User: The target is an RloB domain-containing protein.

Target sequence: MAKRKPTNKYYFSVEGETEQWYLKWLQDLINNMEQSVCKVSIDCPVKKNPLKHAKSLTVTKKIEVYHFFDYESDDPVHVQGFQTVMDNMKKAEQLGKQIKYKSGYSNFTFDLWIILHMADCNAPYVHRKHYLIPINKFFGEKFENMDEYKHEENYKRCLNKMNLTNVIDAIERARNIMKKNQENGCIMHQYKGYQYYKENPALSAWEAIEKILSDCKLL

Starting nanobody: QVQLQESGGGLVQAGGSLRLSCAASEHTDSLRALGWFRQAPGKEREFVAAILARYDTTYYADSVKGRFTISRDNAKRTQYLQMSSLKPEDTAVYYCAAAKGVLGRRLPSVYDYWGQGTQVTVSS

Backbone model:
Amino acid sequence: MAKRKPTNKYYFSVEGETEQWYLKWLQDLINNMEQSVCKVSIDCPVKKNPLKHAKSLTVTKKIEVYHFFDYESDDPVHVQGFQTVMDNMKKAEQLGKQIKYKSGYSNFTFDLWIILHMADCNAPYVHRKHYLIPINKFFGEKFENMDEYKHEENYKRCLNKMNLTNVIDAIERARNIMKKNQENGCIMHQYKGYQYYKENPALSAWEAIEKILSDCKLL
Amino acid sequence: QVQLQESGGGLVQAGGSLRLSCAASEHTDSLRALGWFRQAPGKEREFVAAILARYDTTYYADSVKGRFTISRDNAKRTQYLQMSSLKPEDTAVYYCAAAKGVLGRRLPSVYDYWGQGTQVTVSS
Repeated sequence: MAKRKPTNKYYFSVEGETEQWYLKWLQDLINNMEQSVCKVSIDCPVKKNPLKHAKSLTVTKKIEVYHFFDYESDDPVHVQGFQTVMDNMKKAEQLGKQIKYKSGYSNFTFDLWIILHMADCNAPYVHRKHYLIPINKFFGEKFENMDEYKHEENYKRCLNKMNLTNVIDAIERARNIMKKNQENGCIMHQYKGYQYYKENPALSAWEAIEKILSDCKLL
Repeated sequence: QVQLQESGGGLVQAGGSLRLSCAASEHTDSLRALGWFRQAPGKEREFVAAILARYDTTYYADSVKGRFTISRDNAKRTQYLQMSSLKPEDTAVYYCAAAKGVLGRRLPSVYDYWGQGTQVTVSS
């Protein structure tokens, strides 16, 4: 009788469908890998408000939830929006449900994380359209704009051109970005216990992915 | 064909330090991960540490975190395992290993090349 792998459950709240498609793609990729010591179950609803998401959860033991969101710019309106998300994450921890809410931010967009699967990205892109060039180059596509890339069929087609080696490379590249920010003397800002760099590029979304792969002994 | 040769093993008292070296031939530049494993008598080979070749990201078994450090010198094609605060439980044959991929680097089965091993004995 073949022995079934244990299943580990991971919790996310994400702000858009592209993040959800990515995480479900990752789940499928891991679960088809014989070398993985685990199956994974990734719960990643689109919930822009972490507090409302936390109120809807039934929690029987301590869990961690990563929120994927963007530090879009230093513009005060964008900074206020970023801080409001972190306010709600902290409030979610205070519901008495044994929830730890962790930051999976990207500066300045989740598209950075996707690019890191295929190449280093050390230069600060200042406009979302600049990500289109490396997207088209690395996926062999001719999208006219980022909205076209982000249509479900197109986005998933691009995801399916990648594998777990690309994910591991992305983790290393993200770690190196954060290391360079520290070595360059960038200031680690803090807001209600959540830390982040305002410098572009920077991100913490990779930390959740690293944990999943490590738990599966794929790292 | 890559050949790996360990050196630096020996007898050391508990609490002591030892540095293992592993020299690689220059026959391939396709290596993505370098690792150390150990095997005590009657036990399976277990993961100790790994270093990824691109950015020198390091990973350790929980039993050695804070005591062991893996590093490498690209110019010499040599990797090192610095062992400190050694315990009798660290007694084993230590093997260096190298892999062409980065996937599953805690698992011996994913490593393509292995050294012949060097004995480390920690006396109480």

All structures and binding effects discussed here are computed predictions, not measurements.

What does L52H+Y55N do?

Advisor: In the binder's CDR2, L52 rests against target E172, while Y55 hydrogen-bonds to target D120 and lies across E172, R173 and N176. The pair is predicted to be strongly deleterious. The variant cannot be placed reliably, so its contacts are unknown. Losing the tyrosine's broad ring is a plausible cause, though either swap could contribute.

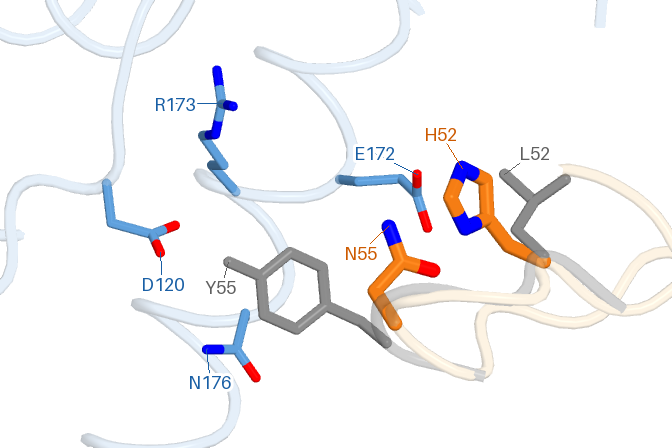
L52H+Y55N laid onto the earlier pose, with old side chains gray, new ones orange and target D120, E172, R173 and N176 blue. Dashes in these pictures mark polar contacts in a single prediction; the text follows the consensus of the predictions, so the two can differ.

User: What about L103I?

Advisor: L103 in CDR3 nestles among target M33, L164, I168 and L218. The variant is predicted to bind more tightly and becomes the current lead. Isoleucine keeps M33, L164 and I168 but leaves L218. Its branch sits nearer the backbone, which may fit this hydrophobic patch better.

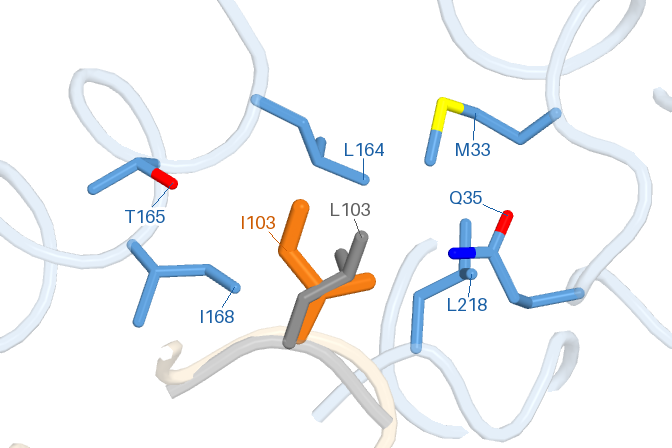
L103I among target M33, L164, I168 and L218.

User: And Y55R+T57A on that lead?

Advisor: Binder Y55 links target D120 to the helix carrying E172, and nearby T57 touches and hydrogen-bonds to E172. This variant ranks far lower, with no dependable pose. Alanine lacks threonine's hydroxyl, and arginine would bring positive charge close to target R173, so either may hurt.

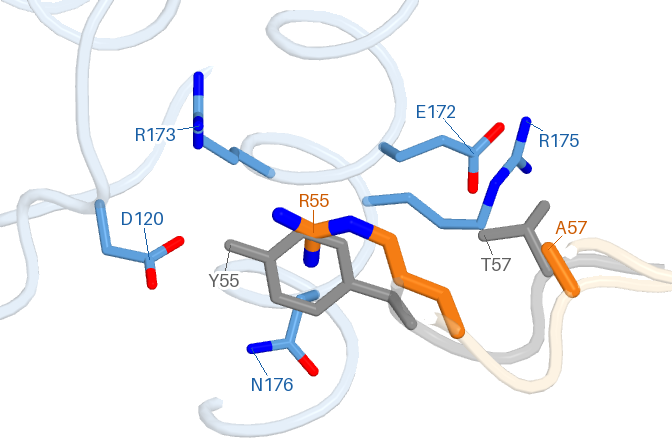
Y55R+T57A near target D120, E172, R173, R175 and N176.

User: How does G104A+V110L fare?

Advisor: In CDR3, G104 forms a backbone hydrogen bond with target L218, and V110 grazes target Q35. The swaps are predicted to be neutral and are not kept. Both contacts persist, suggesting there is room for slightly larger side chains but little for them to gain.

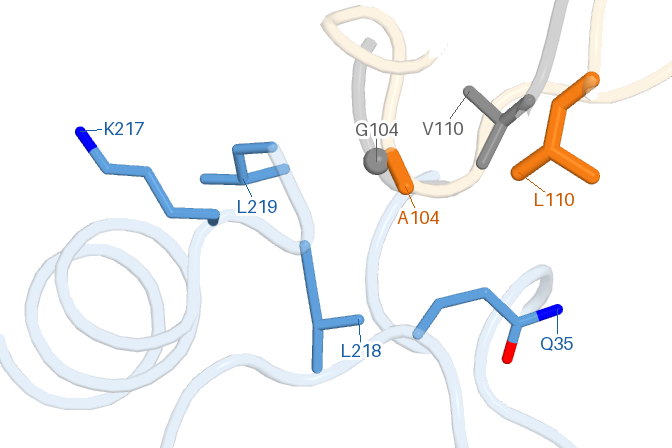
G104A+V110L beside target Q35, K217, L218 and L219.

User: What happens with L52K+R106L?

Advisor: Binder L52 leans on target E172, and R106 in CDR3 hydrogen-bonds to the backbone of target L219. Weaker binding is predicted. K52 stays against E172 and adds a salt bridge, while L106 makes no lasting contact. The new charge pair may not repay the loss of arginine's hydrogen bond.

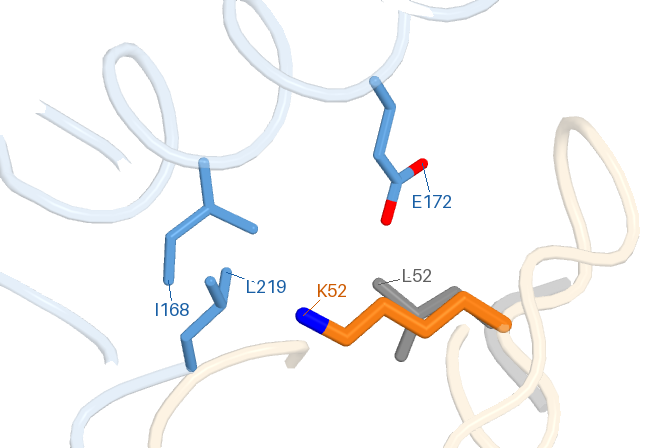
L52K with target I168, E172 and L219.

User: And R32N+Y55N?

Advisor: R32 in CDR1 forms a salt bridge with target D169, and binder Y55 spans target D120, E172, R173 and N176. The variant ranks much lower, and no trustworthy complex emerges. Asparagine supplies neither arginine's charge nor tyrosine's reach, so both sites may suffer.

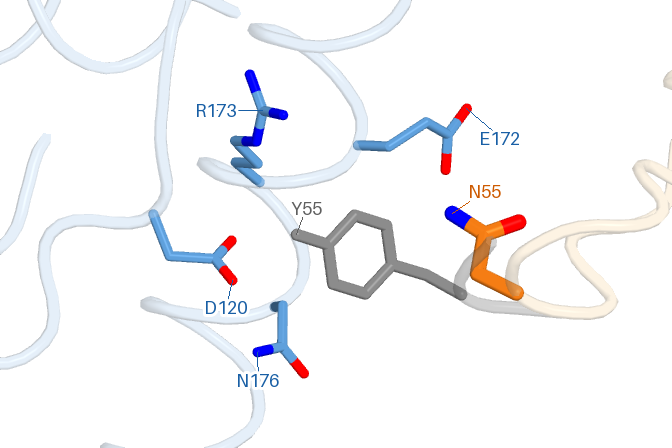
Y55N facing target D120, E172, R173 and N176.

User: What about Y59W+V102E?

Advisor: In the current lead, Y59 of CDR2 touches target L219, and V102 of CDR3 sits against target T165 and I168. The predicted effect is strongly deleterious, leaving the binding mode unresolved. Glutamate beside hydrophobic I168 and acidic D169 on the target looks unfavorable, though tryptophan's bulk could also matter.

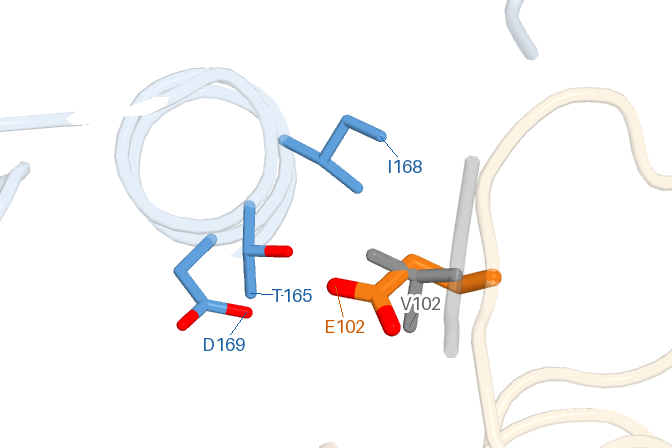
V102E near target T165, I168 and D169.

User: How about A99L+I103L?

Advisor: A99 in CDR3 has no stable target contact, and binder I103 meets target M33, L164 and I168. This variant ranks lower. L99 also stays clear of the target, and L103 retains only L164. Target E172 gains a salt bridge to binder R105 but loses its contacts with T57. The result fits the earlier preference for isoleucine, although L99 may contribute.

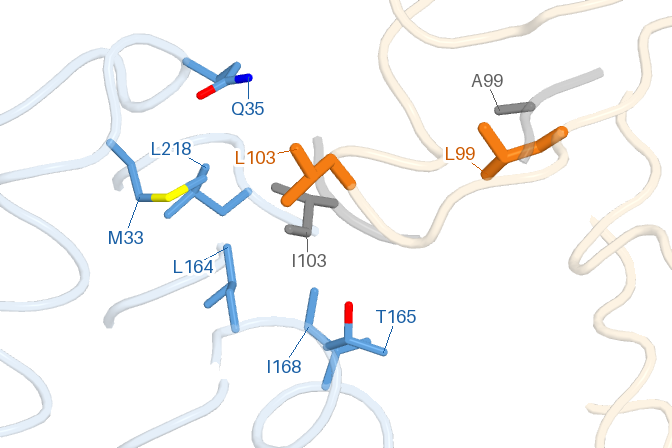
A99L+I103L with target M33, L164, I168 and L218.

User: What does L52E+Y59Q do?

Advisor: Binder L52 and Y59 rest on target E172 and L219, respectively. The prediction is neutral, so the current lead stays. E52 no longer holds a contact, while Q59 hydrogen-bonds to the L219 backbone and binder R106 loses its own bond there. Gains and losses may cancel, or these contacts may matter little.

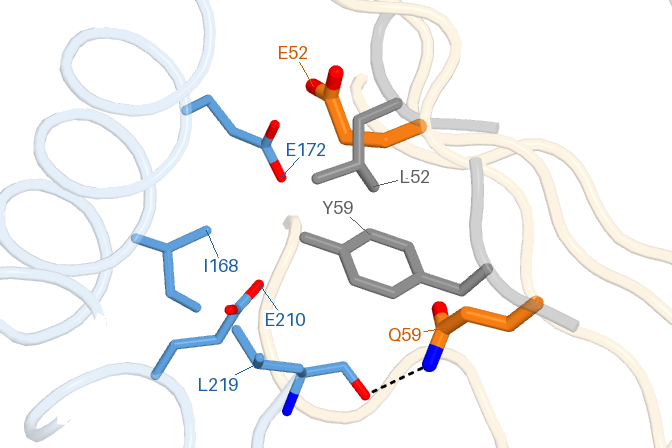
L52E+Y59Q near target I168, E172, E210 and L219.

User: And Y59M alone?

Advisor: Binder Y59 lies against target L219. The variant ranks about level with the current lead and is not adopted. Methionine preserves that contact, although binder R106 again loses its hydrogen bond. An aromatic ring seems dispensable at position 59 in this setting.

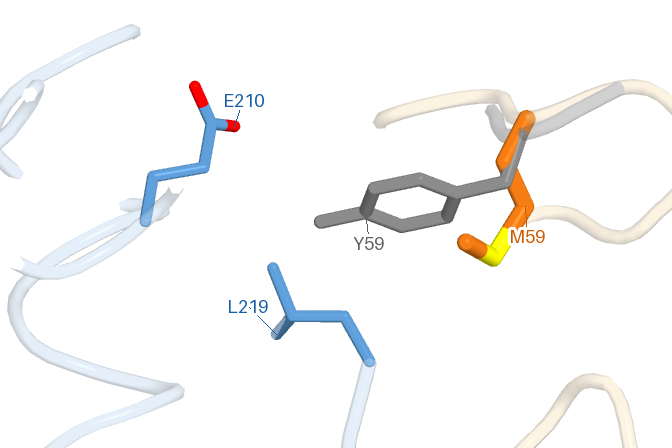
Y59M beside target E210 and L219.

User: What about Y55V+I103S?

Advisor: Binder Y55 bonds to target D120 and covers the adjacent helix, while I103 sits on target M33, L164 and I168. Far weaker binding is predicted, without a reliable pose. Valine cannot reproduce tyrosine's hydrogen bond and serine offers little hydrophobic surface, so both patches are probably compromised.

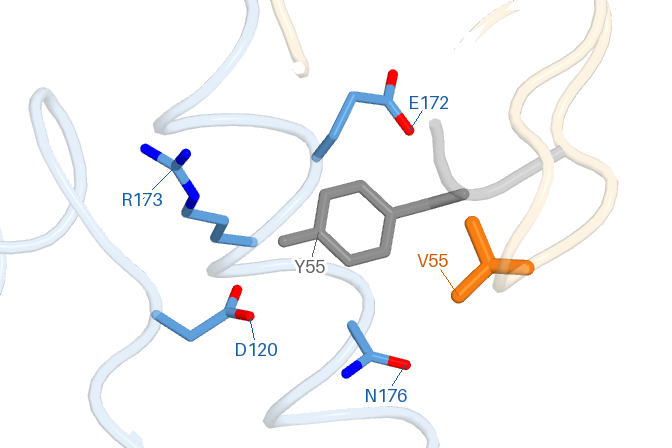
Y55V opposite target D120, E172, R173 and N176.

User: How does R32H+L52P fare?

Advisor: Binder R32 pairs with target D169, and L52 touches target E172. The combination ranks far lower. Neither new residue keeps a steady contact, and binder Y55 loses target D120, R173 and N176. New hydrogen bonds join binder T57 to target R175 and binder Y59 to target E172. Proline may distort CDR2 and displace Y55, compounding the missing salt bridge.

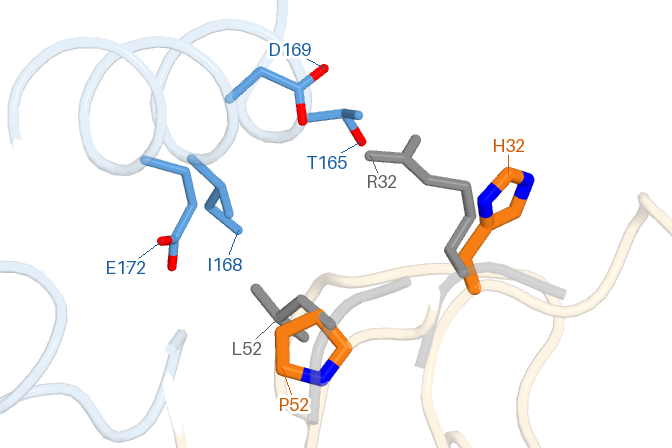
R32H+L52P with target T165, I168, D169 and E172.

User: And Y55K by itself?

Advisor: Binder Y55 offers a hydrogen bond to target D120 and a flat surface to E172, R173 and N176. This single swap is predicted to be strongly deleterious, and no convincing pose remains. Lysine could in principle pair with the nearby acidic residues, but charge apparently cannot replace the ring and its hydroxyl. This supports a role for Y55 in the earlier drops where it is replaced.

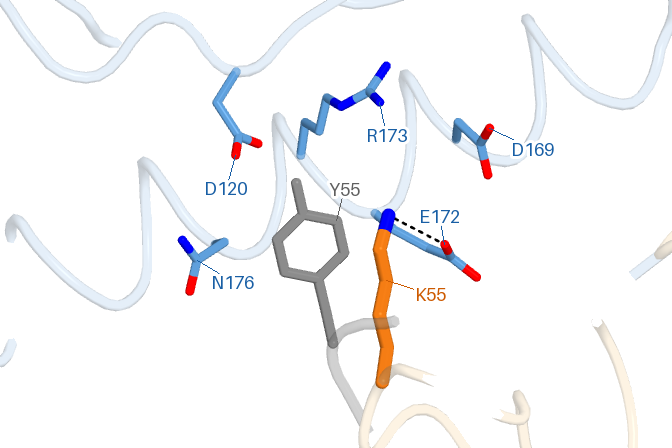
Y55K near target D120, D169, E172, R173 and N176.

User: What happens with A99L+L107R?

Advisor: In CDR3, A99 makes no regular target contact, and L107 rests on target K217. The variant is predicted to bind much more tightly and becomes the current lead. R107 still touches K217 and adds hydrogen bonds to the backbones of target Q35 and K217, while L99 stays off the target.

Elsewhere, binder Y59 gains hydrogen bonds to target E172 and R175, and binder R54 settles against target R173. Binder T57 loses E172, and I103 loses M33. Arginine's reach to backbone carbonyls is a likely explanation, but R107 is not tested without L99, so the gain belongs to the pair.

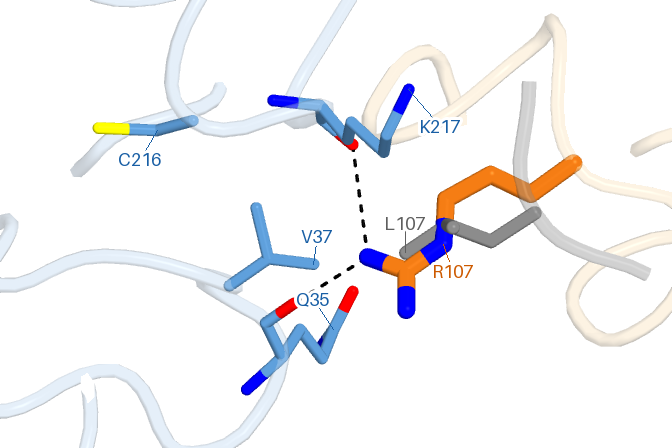
L107R beside target Q35, V37, C216 and K217.

User: What about A33V+L52M on that lead?

Advisor: A33 in CDR1 lacks a steady target contact, and binder L52 lies on target E172. The pair is predicted to be beneficial and is carried forward. V33 remains out of contact, M52 keeps E172, and binder T57 regains its hydrogen bond to E172. Flexible methionine or valine's extra bulk may help seat CDR2, but the contacts do not settle which.

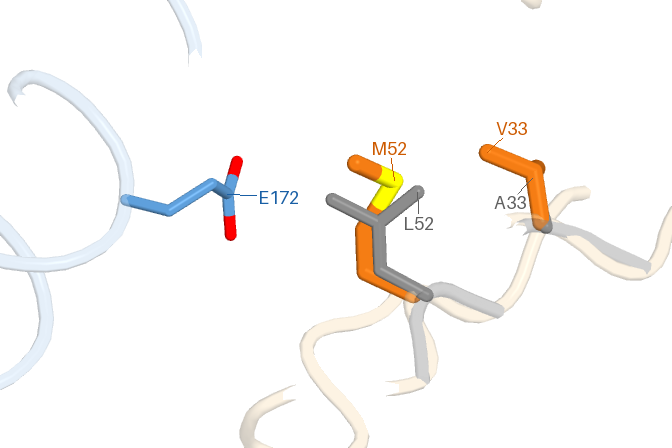
A33V+L52M with target E172.

User: Which design ranks highest overall, and what does this target want?

Advisor: The best carries A33V+L52M+A99L+L103I+L107R. It ranks far higher than the start, with a confidently predicted interface.

Final sequence: QVQLQESGGGLVQAGGSLRLSCAASEHTDSLRVLGWFRQAPGKEREFVAAIMARYDTTYYADSVKGRFTISRDNAKRTQYLQMSSLKPEDTAVYYCAALKGVIGRRRPSVYDYWGQGTQVTVSS

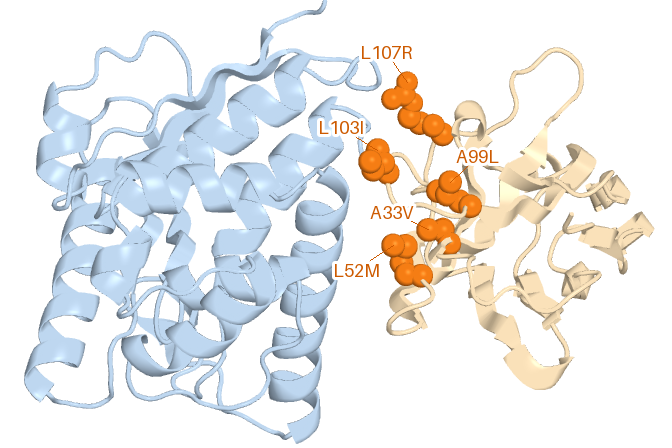
The final complex, with the target pale blue, the binder pale orange and side chains that differ from the start as orange spheres.

The predictions most clearly favor tyrosine at binder position 55, bonded to target D120 and lying over E172, R173 and N176. Around it, the best design keeps R32 opposite target D169 and hydrogen-bonding side chains at 57 and 59 near target E172, though position 59 tolerates some alternatives.

In CDR3, they favor hydrophobic V102 and I103 against the target helix at L164, T165 and I168, with isoleucine preferred to leucine at 103. A small residue at 104 keeps the backbone bond to target L218. R107, reaching the target backbone at Q35 and K217, is favored together with L99, as is M52 together with V33.

The predictions argue against replacing Y55. With less certainty, because the swaps come in pairs, they also disfavor proline at 52, glutamate at 102, serine at 103 and giving up the charge of R32.